Mutating an antibody against HslJ

The target is heat shock protein HslJ from Aquimarina: MKYAGLFLISLLLFGNCNTMNAVNSNDTETVVQSKPKGTYLVTSLYGVDVSKHKLTLIFNPTKKTISGFAGCNSYSCEYNIEENSLTTGFPIGTKIYCEETSNIEKDFFKIFSEEKNQKLEGNILYLTNQNNQKILIAEKTS

The starting antibody Fv, numbered sequentially along each chain, is: VH: EVQLQQSGAELVRPGALVKLSCKASGFDNNDLRFHWVKQRPEQGLEWIGWIYQFAGKEIYDPRFRGKASITADTSSNTAYLQLSSLTSEDAAVYYCATGEADLLWALEYWGQGTTLTVSA VL: DIQMTQSPSSLFASLGGKVTITCKASQDIQKLLAWFQHKPGKGPRLLIHYASNLQPGIPSRFSGSGSGRDYSFSISNLEPEDIATYYCLQIYNYRTFGGGTKLEIK

Predicted complex (target, then binder):
């Protein structure tokens, strides 16, 4: 009756039309584009410095999961990377309420429903929207 | 291999304070989160709370607030459970546990347990 | 607080048989439920997470199912090593164990 199934949507929005079949014409450090692995601390979320909240993205390429700490709750989400496009499934997570971080946590989970591209530059992970705006910046932890 | 090693059995007097420890090995230090669980004889398991030292976050079951204090020392990968104002109701086996983030820290790894006896 | 009602509190079964244990949550916990095996002198062992996902190394004769408030755990082809107490655990909001089920095999 009422609402229902509010979380199940938007798993597979389009936005996977990035056809980057060519390695950038440089040669640089790697010929093959690197994919994220391990733990990243989120430093910026929608342009706001969120470093003090210790949000994390833990990439496990074997299980194809992103998991971590969202400011109050733990979360886990399936992902796939195709070219530069990062596609994420519906995140599952614990449901504790923390007033201090509730707004940051809501913004963090919005990332998972957006069309986005990922880019690694050294130890820095960038997520960008379709307008090439940085919606999340994270640093690899030791 | 992931292992949790707990401190030895304790015999304490009513009204006293005790501090139990749990040392982790084989973990990636960035993701350590320790849970503490209580089991009284012939009773089930009770979750006390957890600590995520990296985020400075501790959460307790309301029934253990004021009774239990969970701390951790990241340099030694050791978590502690302090119990205050001990009574016979605190006599139990206490377990520490931890887990993996992709399982939402669902208590995959457990210590061997520490027996706490409160003498009358 | 979320309450977990686990049934039955004890079971007797035969080798090679099958048993089913249930847990009912006081509210929808969105499959955020795990099953543990606990033997004397050891810490509990995680068998199943997210209601139905077997942990690595757990035999396929263990299974879990359910959604919403209602969850089931089964062991088929019972072996002597399955003698233990089994617990469900919800992890949706804080952590709450079920009351446990002692399994005896005769």
């Amino acid at each position: 009756m009422k609402y229902a199934g509010l979380f199940l949507i938007s798993l597979l929005l389009f936005g996977n039309c990035n056809t980057m079949n060519a390695v950038n014409s440089n040669d640089t450090e790697t010929v093959v584009q690197s994919k994220p692995k391990g733990t990243y601390l989120v430093t910026s979320l929608y342009g706001v410095d969120v470093s003090k909240h210790k949000l994390t993205l833990i990439f496990n390429p074997t299980k194809k999961t992103i998991s971590g700490f969202a400011g109050c709750n733990s979360y886990s989400c399936e992902y796939n990377i195709e070219e530069n496009s990062l596609t994420t499934g519906f995140p599952i997570g614990t449901k504790i309420y923390c007033e201090e971080t509730s707004n940051i946590e809501k913004d963090f989970f919005k990332i998972f429903s957006e069309e986005k591209n990922q880019k690694l530059e050294g130890n820095i992970l960038y997520l960008t929207n379709q307008n090439n705006q940085k919606i999340l910046i994270a640093e690899k932890t030791s | 291999e992931v292992q949790l090693q707990q401190s030895g059995a304790e015999l304490v007097r009513p009204g006293a304070l005790v501090k139990l420890s749990c040392k982790a090995s084989g973990f990636d230090n960035n993701d350590l989160r320790f849970h503490w669980v209580k089991q009284r004889p012939e009773q089930g398991l009770e979750w006390i709370g957890w600590i995520y030292q990296f985020a400075g976050k501790e959460i307790y079951d309301p029934r253990f607030r004021g009774k239990a204090s969970i701390t951790a020392d990241t340099s030694s990968n050791t978590a502690y459970l302090q119990l205050s104002s001990l009574t016979s109701e605190d006599a139990a086996v206490y377990y520490c546990a931890t887990g993996e983030a992709d399982l939402l820290w669902a208590l995959e790894y457990w210590g061997q347990g520490t027996t706490l006896t409160v003498s009358a | 607080d979320i309450q977990m009602t686990q049934s039955p509190s004890s079971l007797f079964a035969s080798l090679g048989g099958k048993v089913t244990i249930t847990c009912k949550a006081s509210q929808d916990i969105q499959k955020l439920l795990a099953w543990f095996q606990h033997k004397p002198g050891k810490g509990p062992r995680l068998l199943i997470h997210y209601a139905s996902n077997l942990q690595p190394g757990i035999p396929s004769r263990f299974s879990g199912s359910g959604s919403g408030r209602d969850y089931s755990f089964s062991i088929s082809n019972l072996e002597p090593e399955d003698i233990a107490t089994y617990y469900c655990l919800q992890i949706y909001n804080y952590r709450t164990f079920g009351g446990g089920t002692k399994l005896e095999i005769k």

All structures and binding effects described here are computed predictions, not measurements.

Problem. Heavy Tyr52 rests against target Phe69, and light Leu32 grazes target Gly93 and Thr94. Is the heavy Tyr52Leu/light Leu32Gln mutant a weaker or stronger partner?

Solution. Much weaker, by prediction, so the starting design remains our reference, the best so far. No reliable pose emerges. Target Phe69 may need an aromatic neighbour, though either mutation could be responsible.

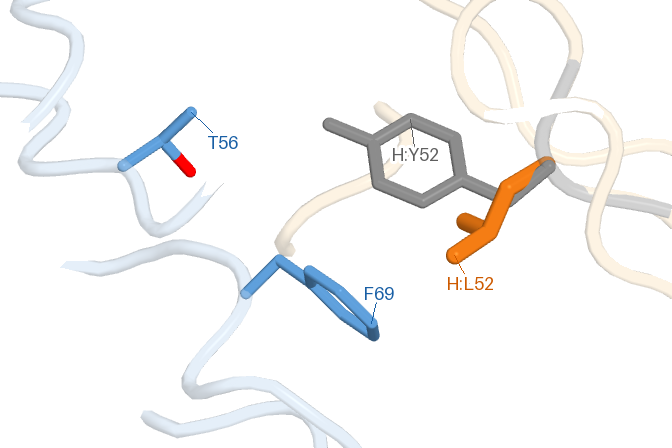
Heavy Tyr52Leu overlaid on the earlier pose, with the old side chain gray, the new one orange, and target Thr56 and Phe69 blue. Each close-up shows one of several predicted models, with close polar atoms joined by dashes; a bond that most other predictions lack is treated as absent in the text.

Problem. Heavy Asn30 brushes target Ser142, while light Tyr92 lies against target Lys95, their backbones hydrogen-bonded. What does heavy Asn30Gln/light Tyr92His do to binding?

Solution. Nothing notable; predicted binding holds steady and the reference stays. Light His92 keeps both interactions, and heavy Gln30 has no lasting contact. Heavy Asp102 loses its salt bridge and backbone hydrogen bonds, perhaps offset by heavy Leu104 reaching target Ile92.

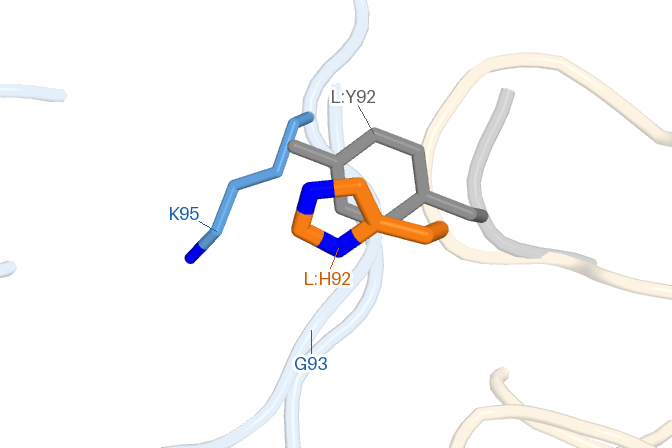
Light Tyr92His beside target Gly93 and Lys95.

Problem. Heavy Arg33 hydrogen-bonds to target Ser74. Heavy Asp102 makes a salt bridge with target Lys63 and backbone hydrogen bonds to Ser67 and Ser76. Should we worry about heavy Arg33Phe/Asp102Glu?

Solution. No, it is predicted to enhance binding, and becomes the reference. Heavy Phe33 meets target Phe69. Heavy Glu102 keeps target Lys63 and Ser76 while trading Ser67 for Thr65, and heavy Lys57 bonds to the backbone of target Gly71. Both aromatic packing and the longer acid's reach may help.

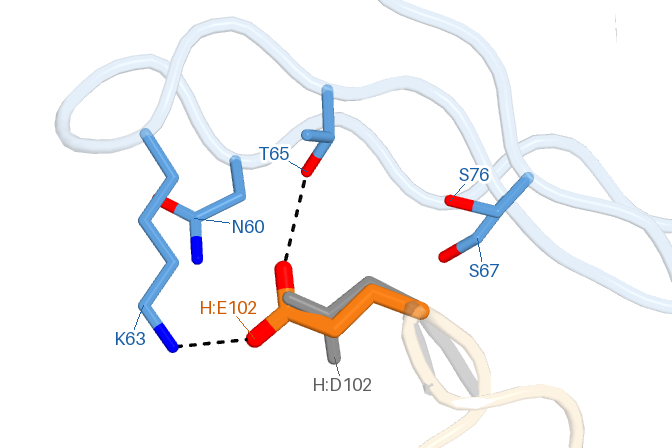
Heavy Asp102Glu among target Asn60, Lys63, Thr65, Ser67 and Ser76.

Problem. Heavy Phe54 covers target Leu41, Lys54 and Thr56, and heavy Ala101 touches target Ser67. In which direction does heavy Phe54Leu/Ala101Pro push binding?

Solution. Upward, in the model, and both mutations carry forward. Heavy Leu54 retains only target Lys54, but heavy Pro101 and Trp105 now meet target Ile58. Proline may stiffen the loop while covering this hydrophobic spot, although its contribution is not isolated.

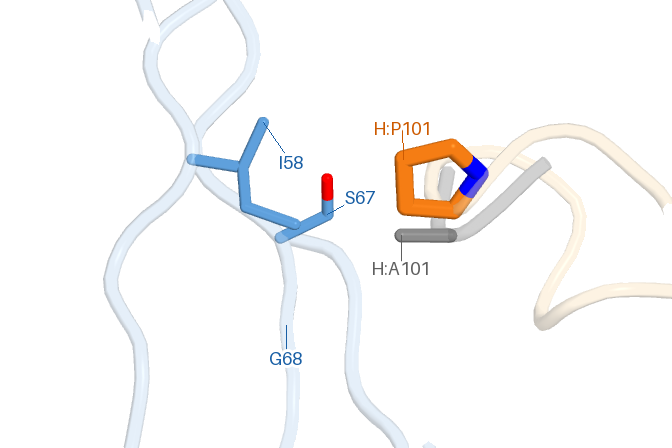
Heavy Ala101Pro near target Ile58, Ser67 and Gly68.

Problem. Heavy Tyr52 contacts target Phe69, and heavy Leu104 lies across target Ser74, Tyr75 and Gly93. Is binding gained or reduced with heavy Tyr52Phe/Leu104Asn?

Solution. Reduced, as computed, so the reference stands. Heavy Phe52 keeps its partner and heavy Phe33 gains target Ser74, but heavy Asn104 merely skims that serine. A polar amide probably cannot replace leucine's packing against these strands.

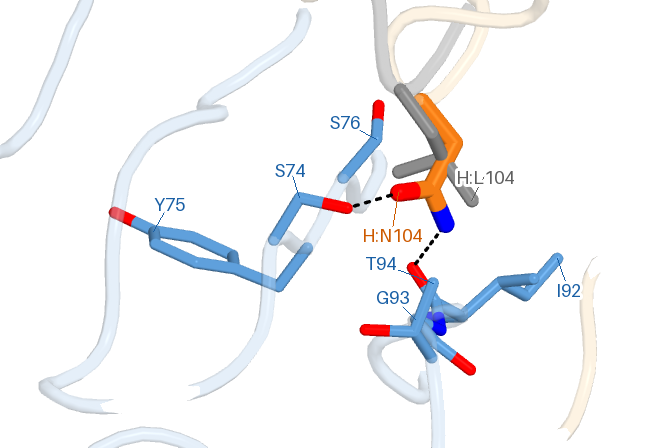
Heavy Leu104Asn facing target Ser74, Tyr75, Ser76 and Gly93.

Problem. Heavy Glu102 now hydrogen-bonds with target Asn60 and Ser76 and touches Lys63 and Thr65. Heavy Trp105 spans target Ile58, Gly68 and Ser74. If the reference acquires heavy Glu102Asp/Trp105Gly, which way does binding move?

Solution. Downward, the prediction says, and neither mutation is kept. Heavy Asp102 bonds with target Lys63 and Ser67, and heavy Ile59 gains target Ile96, but heavy Gly105 holds nothing. Target Gly68, having no side chain, probably leaves a flat surface that suits a broad ring. Shortening the acid may also hurt.

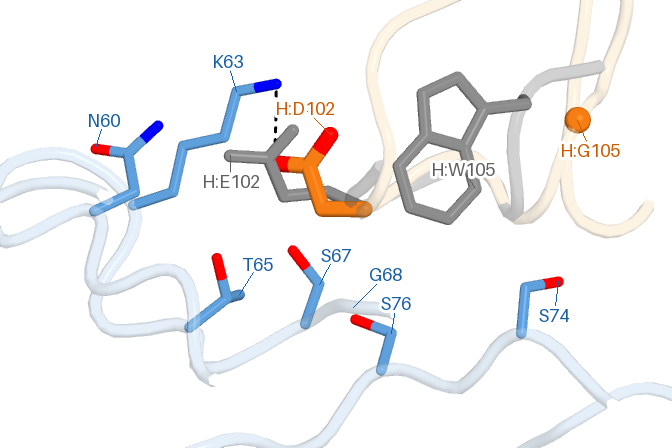
Heavy Glu102Asp/Trp105Gly with target Asn60, Lys63, Ser67, Gly68 and Ser74.

Problem. Heavy Trp50 has no stable target contact, while light Tyr92 holds target Lys95 by packing and a backbone hydrogen bond. Does heavy Trp50Phe/light Tyr92Pro make a weaker or stronger partner?

Solution. Weaker, it appears from the model, leaving the reference unchanged. Light Pro92 keeps the bond but loses the packing, and light Gln30 gains a hydrogen bond to the same lysine. Tyrosine and histidine may suit it by laying a flat ring along its carbon chain. An indirect cost from heavy Phe50, also out of contact, remains possible.

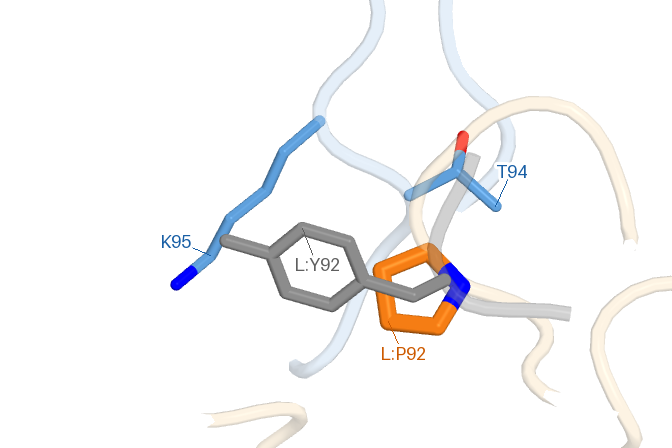
Light Tyr92Pro beside target Thr94 and Lys95.

Problem. Heavy Tyr52 touches target Phe69, and light Tyr94 leans on target Ile96. What does heavy Tyr52Phe/light Tyr94Leu do to binding?

Solution. It strengthens predicted binding, giving a new reference. Both positions keep their partners, heavy Ile59 joins in at target Ile96, and heavy Glu102 regains its salt bridge. Nonpolar side chains plausibly suit these hydrophobic partners. This also points to heavy Leu104Asn as the likelier cause of the earlier loss involving heavy Tyr52Phe.

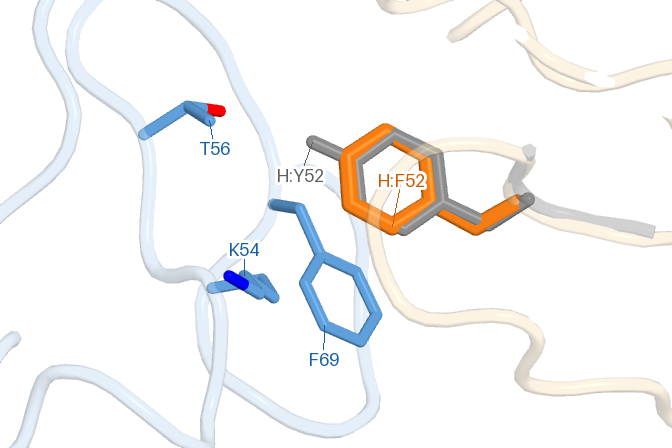
Heavy Tyr52Phe near target Lys54, Thr56 and Phe69.

Problem. Heavy Asn29 hydrogen-bonds to target Thr39, and light Ile91 grazes target Thr94. Is there reason to fear heavy Asn29Phe/light Ile91His?

Solution. Yes, binding is predicted to worsen, so we keep the reference. Heavy Phe29 loses contact, while light His91 still only grazes. Despite some new packing elsewhere, the heavy Ile59 contact and Glu102 salt bridge disappear. Replacing a hydrogen-bonding amide with a nonpolar ring may account for part of the loss.

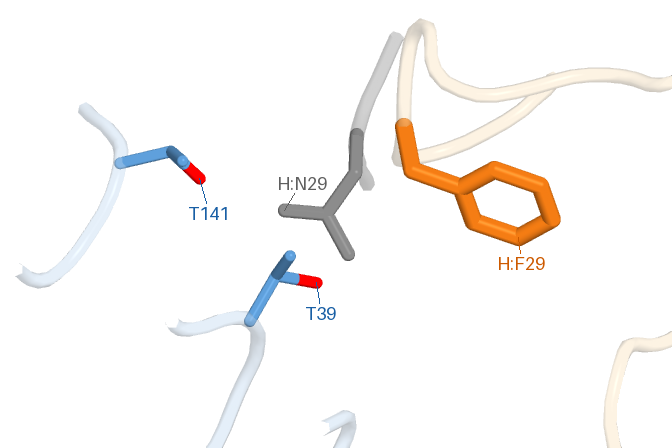
Heavy Asn29Phe near target Thr39 and Thr141.

Problem. Light Ile91 just reaches target Thr94, and light Asn93 sits against target Ile96. In which direction does light Ile91Ser/Asn93Leu push binding?

Solution. Sharply downward, by prediction, and the mutant is dropped. Both positions keep their contacts. Heavy Glu102 loses its salt bridge, but heavy Lys57 gains one with target Glu100, and heavy Phe33 meets target Ser74. These contacts do not explain so large a fall.

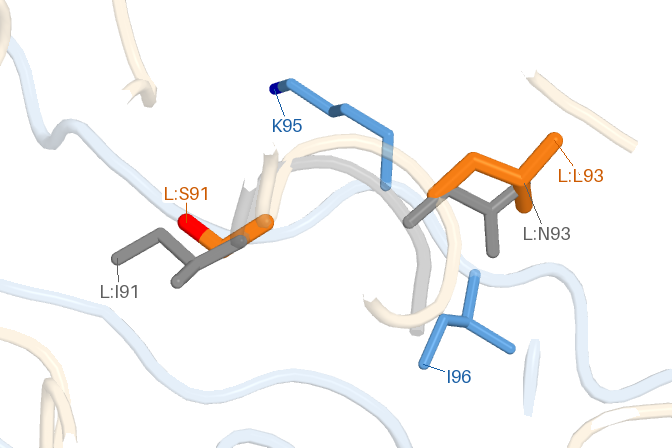
Light Ile91Ser/Asn93Leu with target Lys95 and Ile96.

Problem. Heavy Gln53 has no persistent target contact, whereas heavy Trp105 covers target Ile58, Gly68 and Ser74. Is binding gained or reduced with heavy Gln53Ala/Trp105Gly?

Solution. Reduced, in the model, and the reference holds. Neither new residue engages the target, and heavy Asp31 and Glu102 lose hydrogen bonds, although heavy Leu54 and Lys57 gain contacts. Both mutants lacking this tryptophan fare worse, suggesting that its ring matters.

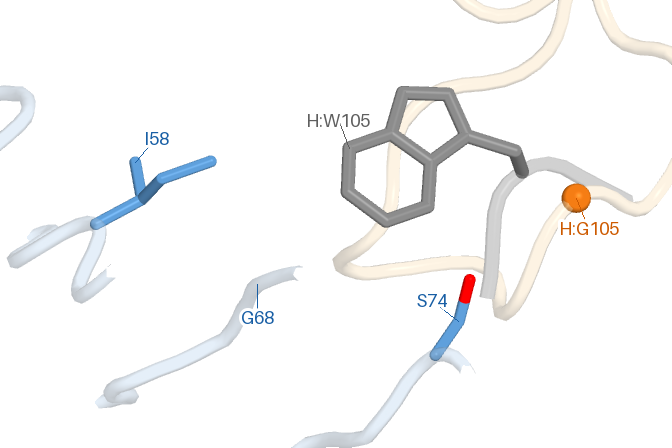
Heavy Trp105Gly over target Ile58, Gly68 and Ser74.

Problem. Heavy Asn30 has no regular partner on the target, and light Arg95 brushes target Thr94. Suppose the reference acquires heavy Asn30Lys/light Arg95Ala: where does binding go?

Solution. Upward, as computed, and this becomes the reference. Neither new residue holds the target. Light Tyr50 gains target Ile92, while heavy Asp31 loses its bond to target Thr39 and heavy Glu102 its salt bridge. The contacts give no clear explanation; removing a bulky charge might let neighbouring loops settle.

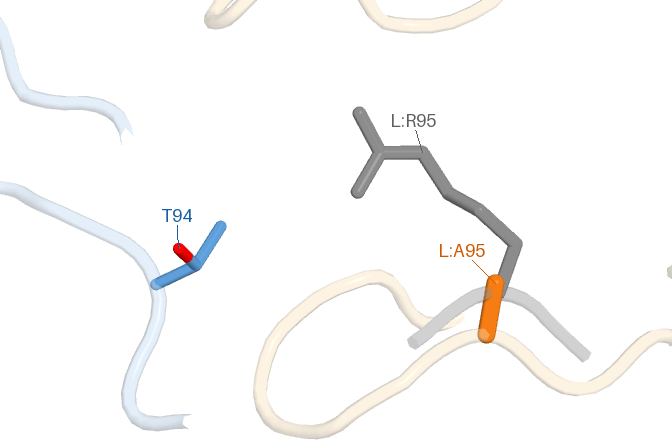
Light Arg95Ala beside target Thr94.

Problem. Heavy Gln53 still lacks a steady partner, and light Asn93 now only skims target Lys95 and Ile96. Is the heavy Gln53Ala/light Asn93Ser mutant weaker or stronger?

Solution. Apparently neither, in the prediction, so the reference stays. Contacts are unchanged, suggesting that neither amide contributes much. That strengthens the case against heavy Trp105Gly in its earlier pairing with heavy Gln53Ala.

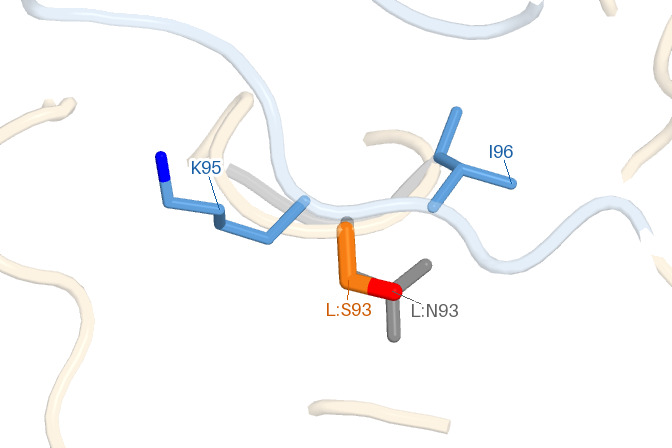
Light Asn93Ser beside target Lys95 and Ile96.

Problem. Heavy Asp31 lightly touches target Thr39 and Ile58, and light Pro56 makes no lasting contact. What does heavy Asp31Thr/light Pro56Leu do to binding?

Solution. Nothing notable is predicted, and neither mutation is adopted. Heavy Thr31 makes the same glancing contacts and light Leu56 remains unengaged, as we might expect of peripheral positions.

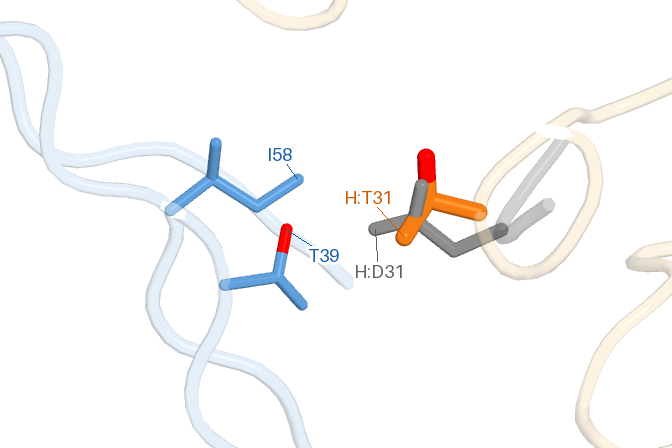
Heavy Asp31Thr near target Thr39 and Ile58.

Problem. Heavy Leu104 lies on target Ser74, Tyr75, Ser76 and Gly93, while light Pro56 has no steady partner. Might heavy Leu104Ile/light Pro56Ala wreck binding?

Solution. No, it seems to leave modelled binding alone, and the reference is retained. Heavy Ile104 trades target Gly93 for Ile92, and light Ala56 stays out of contact. Heavy Glu102 shifts its packing, and heavy Trp105 loses target Gly68 and Ser74. Unlike asparagine, isoleucine probably preserves enough hydrophobic bulk.

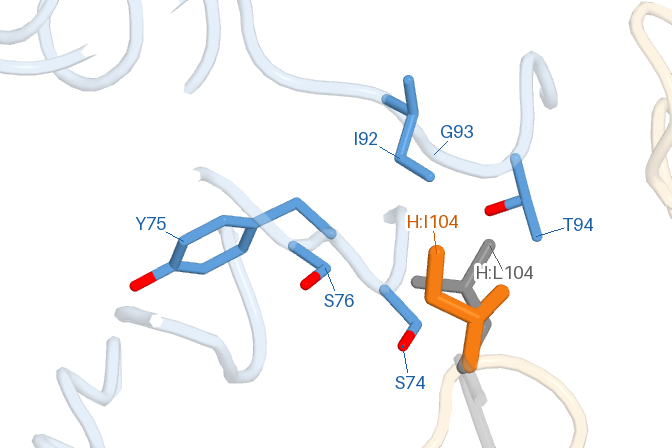
Heavy Leu104Ile facing target Ser74, Tyr75, Ser76, Ile92 and Gly93.

The best design overall carries heavy Asn30Lys/Arg33Phe/Tyr52Phe/Phe54Leu/Ala101Pro/Asp102Glu and light Tyr94Leu/Arg95Ala. It is predicted to bind far better than the start, with a confidently modelled interface.

Its sequence is: VH: EVQLQQSGAELVRPGALVKLSCKASGFDNKDLFFHWVKQRPEQGLEWIGWIFQLAGKEIYDPRFRGKASITADTSSNTAYLQLSSLTSEDAAVYYCATGEPELLWALEYWGQGTTLTVSA VL: DIQMTQSPSSLFASLGGKVTITCKASQDIQKLLAWFQHKPGKGPRLLIHYASNLQPGIPSRFSGSGSGRDYSFSISNLEPEDIATYYCLQIYNLATFGGGTKLEIK

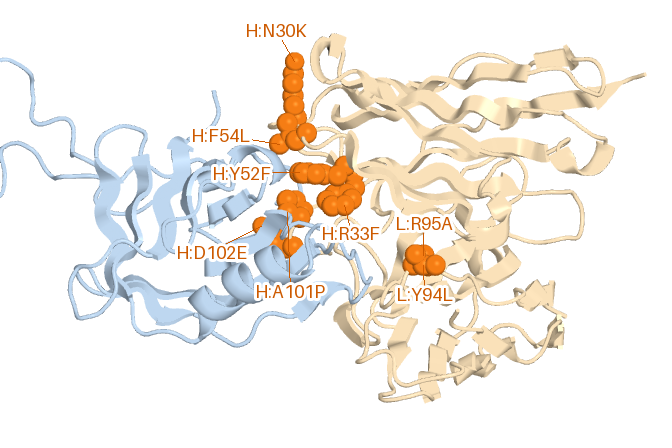
The final complex, with the target pale blue, the binder pale orange and the side chains that differ from the start as orange spheres.

What, then, does HslJ want? The predictions favor nonpolar cover for its hydrophobic residues: phenylalanines at heavy 33 and 52 against target Phe69, heavy Pro101 against target Ile58, light Tyr50 against target Ile92, and light Leu94 with heavy Trp50 and Ile59 around target Ile96. Along the target's strands, they favor a broad ring at heavy 105, leucine or isoleucine at heavy 104, and glutamate at heavy 102 among target Asn60, Lys63 and Thr65, though its salt bridge appears dispensable. At light 92, they favor tyrosine or histidine against target Lys95.

Because the mutations come in pairs, each single preference is an inference. With that caution, the predictions argue against glycine at heavy 105, asparagine at heavy 104, phenylalanine at heavy 29, losing the aromatic ring at heavy 52 or light 92, and putting a polar residue in place of light Ile91.